An arginine, long, flexible and positively charged, was the most distinctive residue of the site examined here. It lay on a helix of a GNAT family N-acetyltransferase from Streptomycetaceae, the target for a series of nanobody designs.

Target sequence: MDDVMTARLVLHPISPAEAERVVAGRPGDGDRWAPGYPAEGDVSGAGRLLRACTETGDPRPFGTYEIRLREDGCAVGGVDFLGPPDEDGVVAIGYSLVPSARGRGYASEALRALLHLARELGVSRLRGDADHGNAASQRVMAAAGMRLVAEDERVKYYEISWDGPDRQEDPSEDQPEGPSEGPSEGPSEGRPLSR

Starting nanobody: QVQLQESGGGLVQAGGSLRLSCAASGSISDFEMLGWYRQAPGKQRELVAHSLGEDLNFYADSVKGRFTISRDNAKNTVYLQMNSLKPEDTAVYYCNANRFGRGFSGYRYWGQGTQVTVSS

Predicted structure:
């Protein structure tokens, strides 16, 4: 599996062996981990990959990508597909960053690259969600070009879809499918938005 | 908000066994990863075991073959069966539950801990 390069980042699709080290919290000889990596989200993504390998087979390229800084190769977080497209052609995403890497636009940069990859892989629609009170994650998804499409009592749902090369905002794709619940003031903090 | 409560700790002779329980206030089927950690005096907290599903479990090398993690979804409880205990297993044992995120970071919850003391 090939690394995905951005201006400042390397998005590395982790192997099962790398995922085992992430779940255990034990870096190998070749690993460079920032303080705080792996965070809870990184452990979750690695665990999901390992479960998939056992139950359905290696999910890559629809797996977990380690976010590394290009300048020193240091792992600072992850951006994940939560699995291959479901029966409706939808892929879900997640991400995390260590505190020291937040507020620098890395989350949006990584997410935009993963969205581009999903489009190249033929994904027609990609979704993410964030707790009502998680304004940072909401801003990251918006900055990456995803739009709010629905919400329920717990979360807001964001989505992007690809209709063709001459992209205009399609009114049918912009209509939010709003649930009845308003924003939550929950303390959960995903990542700061640098917009 | 999920609450986790450990029980089953205590004093045991080397070579003995204990079974720790961790009761959750909500459904443990909502958590993709359940685990046990421990912290000995003067040491950092360390992984003991993770359960990612009924048949997918991970163990620290120091406990492999001696400890078994399991779950009972009907009772919303995760267990740690500890056999062939050694004095170096003496620690406070913490239950941990992790919900994988959908579009953002997952959530992680900790219990208050239960003391295990293995005498020589």
């Amino acid at each position: 599996m090939d690394d995905v390069m951005t201006a400042r980042l390397v998005l590395h699709p982790i192997s099962p062996a790398e995922a085992e080290r992430v779940v255990a919290g034990r870096p190998g000889d070749g690993d460079r981990w920032a303080p705080g990596y792996p965070a809870e989200g990184d452990v979750s993504g690695a665990g999901r990959l390992l479960r998939a390998c056992t139950e359905t087979g290696d999910p890559r390229p629809f797996g977990t990508y380690e976010i590394r800084l290009r300048e020193d190769g240091c792992a600072v977080g992850g951006v994940d597909f939560l699995g291959p497209p479901d029966e409706d052609g939808v892929v879900a995403i997640g991400y995390s960053l260590v505190p020291s890497a937040r507020g620098r636009g890395y989350a949006s940069e990584a997410l935009r690259a993963l969205l581009h990859l999903a489009r190249e892989l033929g994904v027609s629609r990609l979704r993410g969600d964030a707790d009502h009170g998680n304004a940072a994650s909401q801003r990251v998804m918006a900055a990456a070009g995803m739009r709010l499409v629905a919400e329920d009592e717990r979360v807001k749902y964001y989505e992007i879809s690809w209709d063709g090369p001459d992209r205009q905002e399609d009114p049918s794709e912009d209509q939010p499918e709003g649930p009845s619940e308003g924003p939550s003031e929950g303390p959960s903090e995903g990542r700061p938005l640098s917009r | 908000q999920v609450q986790l409560q450990e029980s089953g700790g205590g004093l045991v002779q080397a070579g003995g066994s204990l079974r720790l329980s961790c009761a959750a206030s909500g459904s443990i089927s909502d958590f993709e990863m359940l685990g046990w950690y421990r912290q000995a005096p003067g040491k950092q907290r360390e992984l003991v075991a993770h359960s990612l599903g009924e048949d997918l479990n991970f163990y620290a090398d120091s406990v492999k073959g001696r400890f078994t993690i399991s779950r009972d979804n009907a009772k919303n409880t995760v267990y740690l069966q500890m056999n062939s205990l050694k004095p170096e297993d003496t620690a406070v044992y913490y239950c941990n539950a992790n919900r994988f995120g959908r579009g953002f970071s997952g959530y992680r919850y900790w219990g208050q801990g239960t003391q295990v003391t293995v005498s020589s």

That arginine, Arg51, shared a helical stretch with Glu40, Val43, Ser44, Gly47, Arg48 and Leu50. The site also included Val23 and Ala24 on another helix, and nearby strands and loops. Nanobody residues were numbered sequentially, without an antibody numbering scheme.

Nothing was measured in the laboratory: structures and outcomes alike were computed. Each mutant was built on, and compared with, the best design so far, called the incumbent. The first incumbent was the starting nanobody, which had no reliable predicted placement on the target.

## Mutant 1: L52Y, G53D, F104L

Were the binder to take on L52Y and G53D in CDR2 and F104L in CDR3, the predicted result would be a loss of binding. The substitutions enlarged one side chain, put an acid in place of a flexible glycine and removed an aromatic ring. Neither design docked convincingly, so contacts could not explain the decline.

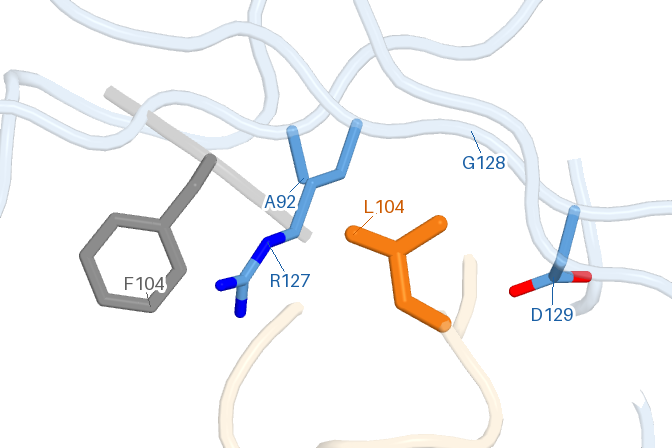
F104L near target Arg127 and Asp129, with the old binder laid onto the new pose, the old side chain gray, the new one orange and target residues blue. Only one of the repeated predictions is pictured each time, with dashes for its possible hydrogen bonds; the description keeps to bonds found in a majority of the models.

## Mutant 2: M33E, F100Y, Y107F

The next mutant combined M33E in CDR1 with F100Y and Y107F in CDR3, and was predicted to be a looser binder than the incumbent. It added a negative charge and, in effect, moved a hydroxyl between two rings. Its placement remained uncertain, and no substitution could be singled out.

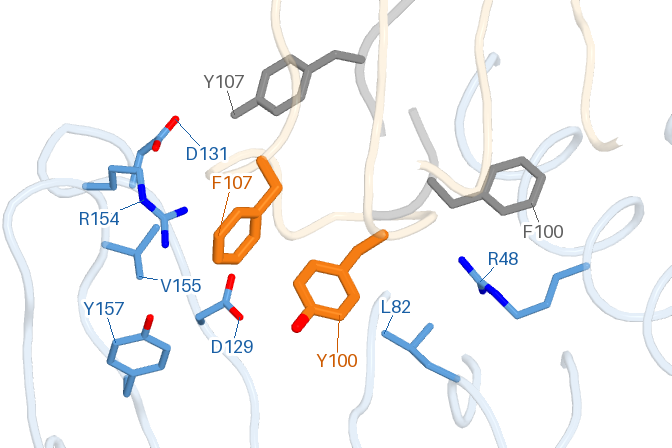
F100Y and Y107F with target Arg48, Leu82, Asp129 and Arg154.

## Mutant 3: R102K, F104P, S105I

With R102K, F104P and S105I in CDR3, the binder's modelled hold on the target was neither tighter nor looser. The loop kept its charge while gaining a rigid proline and a branched hydrophobic side chain, but no credible complex emerged. The starting nanobody remained the incumbent.

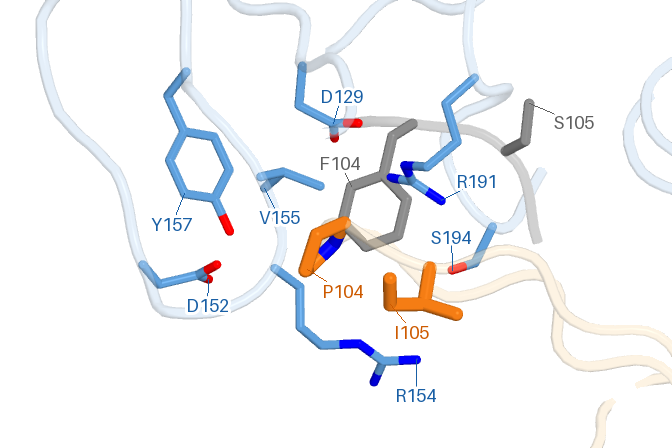
F104P and S105I near target Asp129, Arg154 and Tyr157, with the old binder laid onto the new pose.

## Mutant 4: N98D

Following N98D, at the base of CDR3, the binder was expected to bind far more tightly. A well-defined complex appeared where there had been none, with the new Asp98 hydrogen-bonded to target Ser44. Aspartate is nearly the shape of asparagine, but its carboxylate is a stronger acceptor for a serine hydroxyl, which may have helped seat the loop. N98D was carried forward.

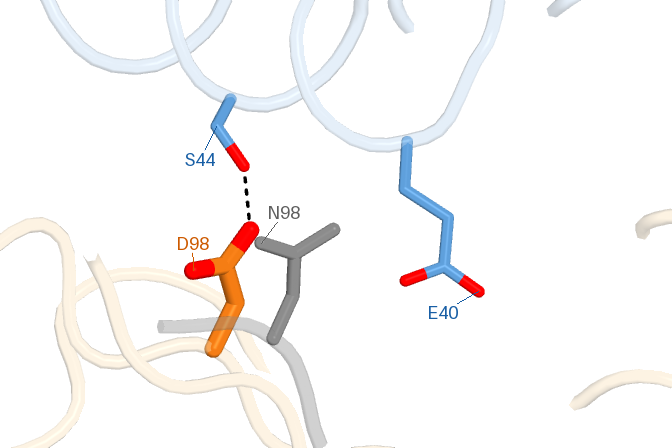
N98D with target Glu40 and Ser44.

## Mutant 5: F100W

Were the binder to acquire F100W in CDR3, a large loss of binding would be predicted. Phe100 had lain against target Ser44, Gly47, Arg48 and Arg51, its backbone hydrogen-bonded to Arg48. With tryptophan, the complex was no longer dependably predicted. Glycine leaves room on a helix face for a ring, but the larger indole apparently did not fit with the rest of the loop as it then stood.

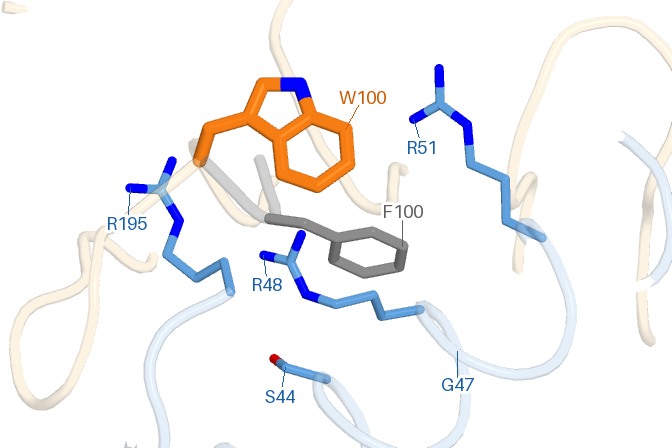
F100W with target Ser44, Gly47, Arg48 and Arg51.

## Mutant 6: H50F, L56D, D98E

Evaluated together, H50F and L56D in CDR2 and D98E in CDR3 gave a far looser predicted binder, with no settled pose. His50 had rested on target Val23 and hydrogen-bonded to its backbone, a bond that a phenylalanine side chain cannot make. Leu56, which had grazed target Leu50 and Thr54, became charged, and the acid bonded to Ser44 grew longer. Any of these could have been responsible.

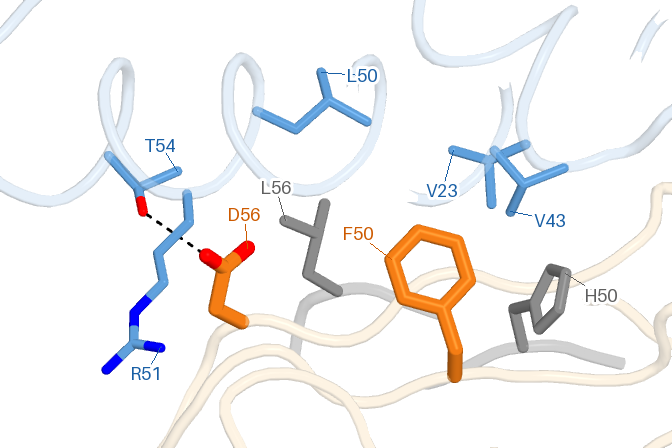
H50F and L56D with target Val23, Leu50, Arg51 and Thr54.

## Mutant 7: F100W, R102G, G106V

With F100W, R102G and G106V in CDR3, the predicted hold on the target was tighter. Trp100 covered target Ser44, Gly47 and Arg48, though without the Arg51 contact and backbone hydrogen bond of Phe100. Positions 102 and 106 had made no consistent contact; now Gly102 brushed target Leu82 and Asp129, and Val106 lay against Glu40.

The binder also shifted. Its Leu56 reached target Arg51, its Phe104 formed a backbone-to-backbone hydrogen bond with Ser184, and its Ser105 met Pro187. Binder Glu32 lost its packing on Arg51, and Asp98 its bond to Ser44.

Since tryptophan alone had been harmful, its effect evidently depended on the accompanying substitutions. Glycine may have freed the loop to accommodate it, or valine may have supplied a new support, but the contributions were not separated. All three were retained.

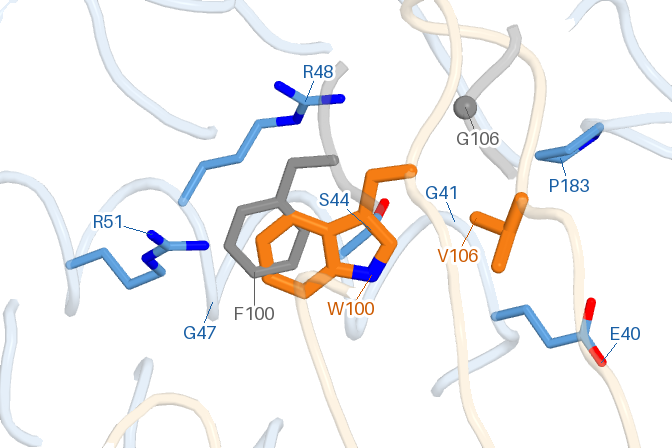
F100W and G106V with target Glu40, Ser44, Gly47, Arg48 and Arg51.

## Mutant 8: L56H

Following L56H in CDR2, the binder was predicted to bind far less tightly. Leu56 had nestled against target Leu50, Arg51 and Thr54, and with histidine the model lost its defined pose. A flat, polar imidazole was probably a poor partner for the nonpolar parts of these side chains, a reading also compatible with the earlier mutant containing L56D.

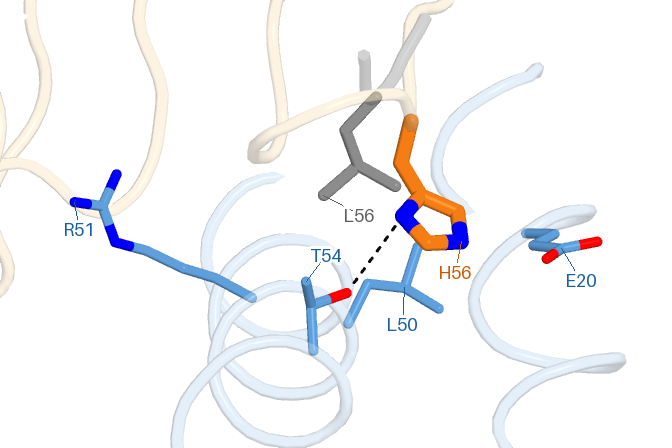
L56H with target Glu20, Leu50, Arg51 and Thr54.

## Mutant 9: V106E

Were V106E introduced into CDR3, the computed result would be a large loss of binding. Val106 had leaned on target Glu40, whereas the glutamate mutant could not be placed with confidence. Repulsion between neighboring carboxylates was a plausible cause, as was the loss of valine's compact shape.

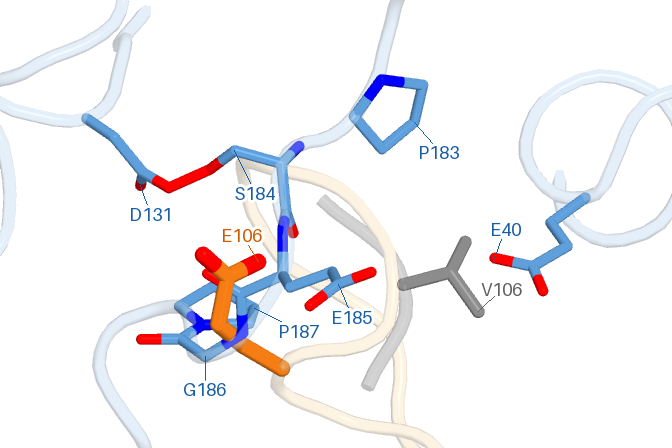
V106E near target Glu40, Glu185 and Pro187, with the mutant laid onto the earlier design's pose.

## Mutant 10: E32D

The substitution evaluated next was E32D in CDR1, which gave a tighter predicted binder than the incumbent. Glu32 had only skimmed target Arg51. Asp32 packed against it, formed a salt bridge with it and hydrogen-bonded to it through the binder's backbone. As the charge was unchanged, the gain probably came from geometry, the shorter side chain letting both carboxylate and backbone engage the arginine.

The pose moved again. Binder Phe104 gained contact with target Gly41, Asp80 and Leu82, while binder Leu52 parted from Arg51, and Leu56 from both Leu50 and Arg51. This mutant became the incumbent.

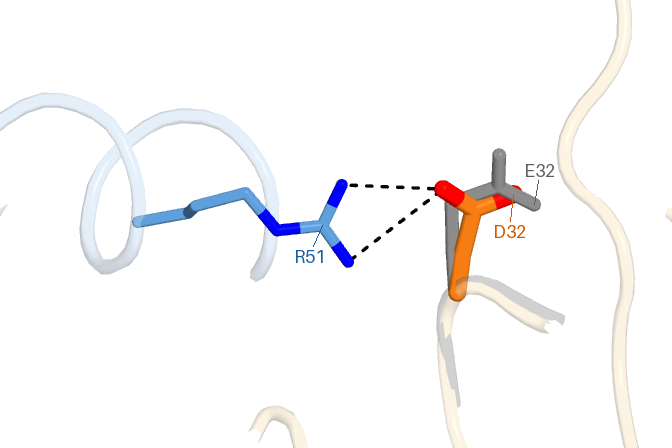
E32D with target Arg51.

## Mutant 11: L52V, D98L, G103R

With L52V in CDR2 and D98L and G103R in CDR3, the modelled hold was far looser, and no stable placement was found. Leu52 had packed against target Gly47 and Leu50, while Asp98 no longer had a regular partner. Gly103 had lightly touched target Leu82, Ile93, Gly94 and Asp129, where an arginine might have lacked room. This mutant alone could not distinguish among the causes.

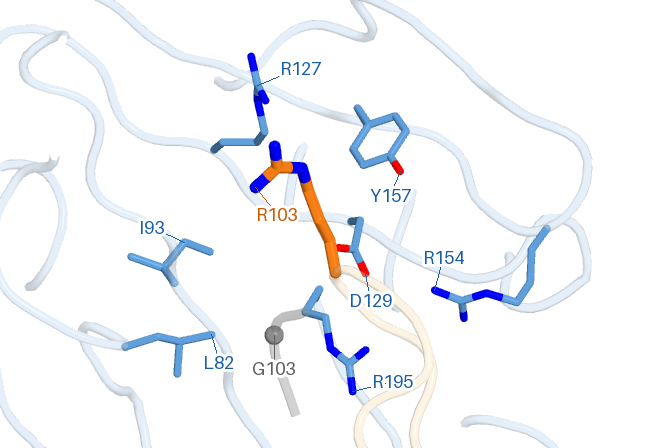
G103R near target Leu82, Ile93 and Asp129, with the mutant laid onto the earlier design's pose.

## Mutant 12: V106Y

Following V106Y in CDR3, the binder was expected to bind far less tightly. Valine's contact with target Glu40 gave way to an uncertain pose. Because neutral tyrosine failed as glutamate had, charge could not be the whole explanation at this position. A need for a compact side chain would account for both.

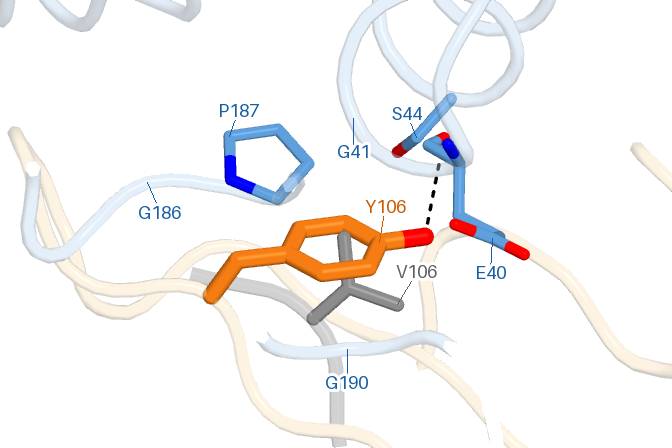
V106Y with target Glu40, Gly41 and Ser44.

## Mutant 13: M33V, D98L, G103R

Were the binder to carry M33V in CDR1 with D98L and G103R in CDR3, the prediction would be a large loss of binding. Met33 had reached target Val43, which the shorter valine might not do, and the mutant had no trustworthy pose. D98L and G103R had now appeared in two much weaker designs, but never without a third substitution, so their role remained unresolved.

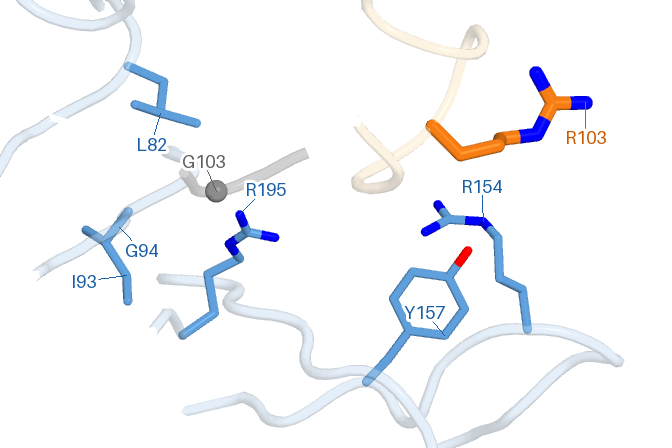
G103R near target Leu82, Ile93 and Gly94, with the mutant laid onto the earlier design's pose.

## Mutant 14: L52V

When L52V in CDR2 was evaluated alone, the resulting binder was predicted to be far looser than the incumbent. The packing of Leu52 on target Gly47 and Leu50 gave way to an ill-defined complex. Valine is also hydrophobic, but it is shorter and branches nearer the backbone, so it probably could not fill the space over the glycine. This substitution would have sufficed to explain the loss in mutant 11.

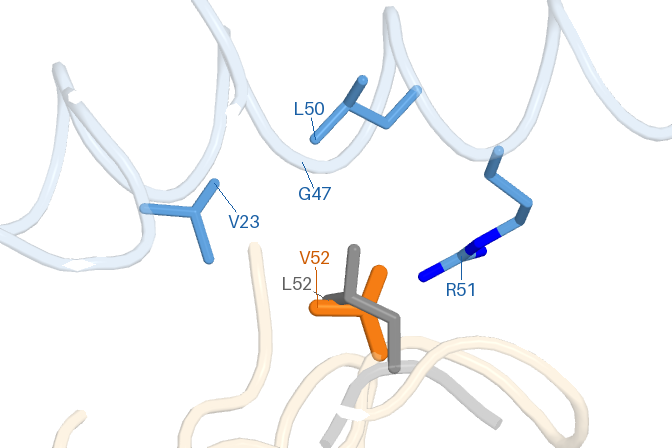
L52V with target Val23, Gly47, Leu50 and Arg51.

## Mutant 15: F104I

With F104I in CDR3, the computed hold on the target was about the same. Phe104 had spread across target Gly41, Gly78, Asp80, Leu82, Gly94, Tyr95 and Ser96, of which Ile104 kept only Tyr95. As the pose shifted, however, the backbone of binder Gly103 hydrogen-bonded to target Asp129, and binder Ser105 bonded to Asp131. These polar contacts may have offset the lost packing. The incumbent was kept.

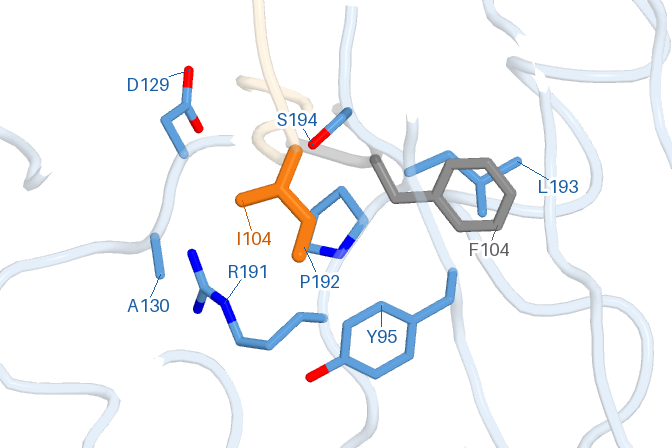
F104I with target Tyr95, Asp129 and Pro192.

## The resulting design

The best design was mutant 10, carrying E32D, N98D, F100W, R102G and G106V. It had a confidently modelled interface and was predicted to bind far better than the starting nanobody.

Final sequence: QVQLQESGGGLVQAGGSLRLSCAASGSISDFDMLGWYRQAPGKQRELVAHSLGEDLNFYADSVKGRFTISRDNAKNTVYLQMNSLKPEDTAVYYCNADRWGGGFSVYRYWGQGTQVTVSS

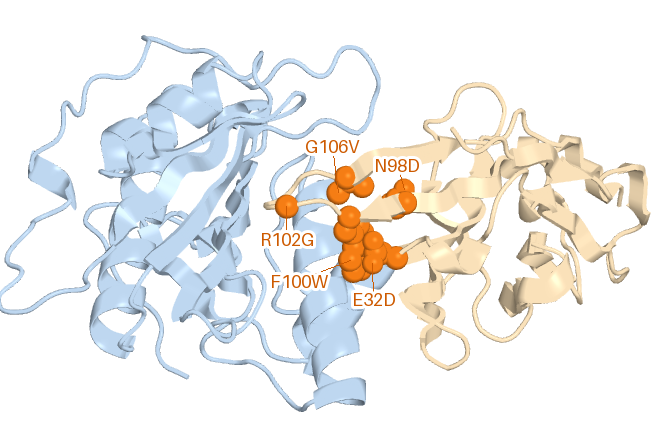
The whole final complex, with the target pale blue, the binder pale orange and side chains that differ from the start as orange spheres.

The predictions favored a binder that covered the target helix from Glu40 to Thr54 with closely fitted side chains. A short acid at binder position 32 paired with target Arg51. An aromatic ring at 100 lay over Ser44, Gly47, Arg48 and Arg51, and the backbone of binder Gly101 bonded to Arg48. Tryptophan was favored at 100 only alongside Gly102 and Val106. Leucine suited positions 52 and 56, and compact valine suited 106, against Glu40. Aspartate at 98 gave the first defined pose, although its bond to Ser44 did not persist.

Further contacts were modelled but never tested individually. Binder Met33 met target Val43; His50, Phe58 and framework Leu47 covered the Val23 and Ala24 patch; Asp61 formed a salt bridge with Arg26, close to the like charge of binder Lys64; Tyr107 bonded to Arg154; and Arg108 packed on Glu40. Position 104 accepted either phenylalanine or isoleucine, despite the ring's broad contact with the target's strands.

The predictions argued against shortening Leu52, placing a polar residue at 56, putting an acidic or bulky one at 106, or enlarging the ring at 100 on its own. They also disfavored the combinations that removed Asp98 while putting arginine in place of Gly103.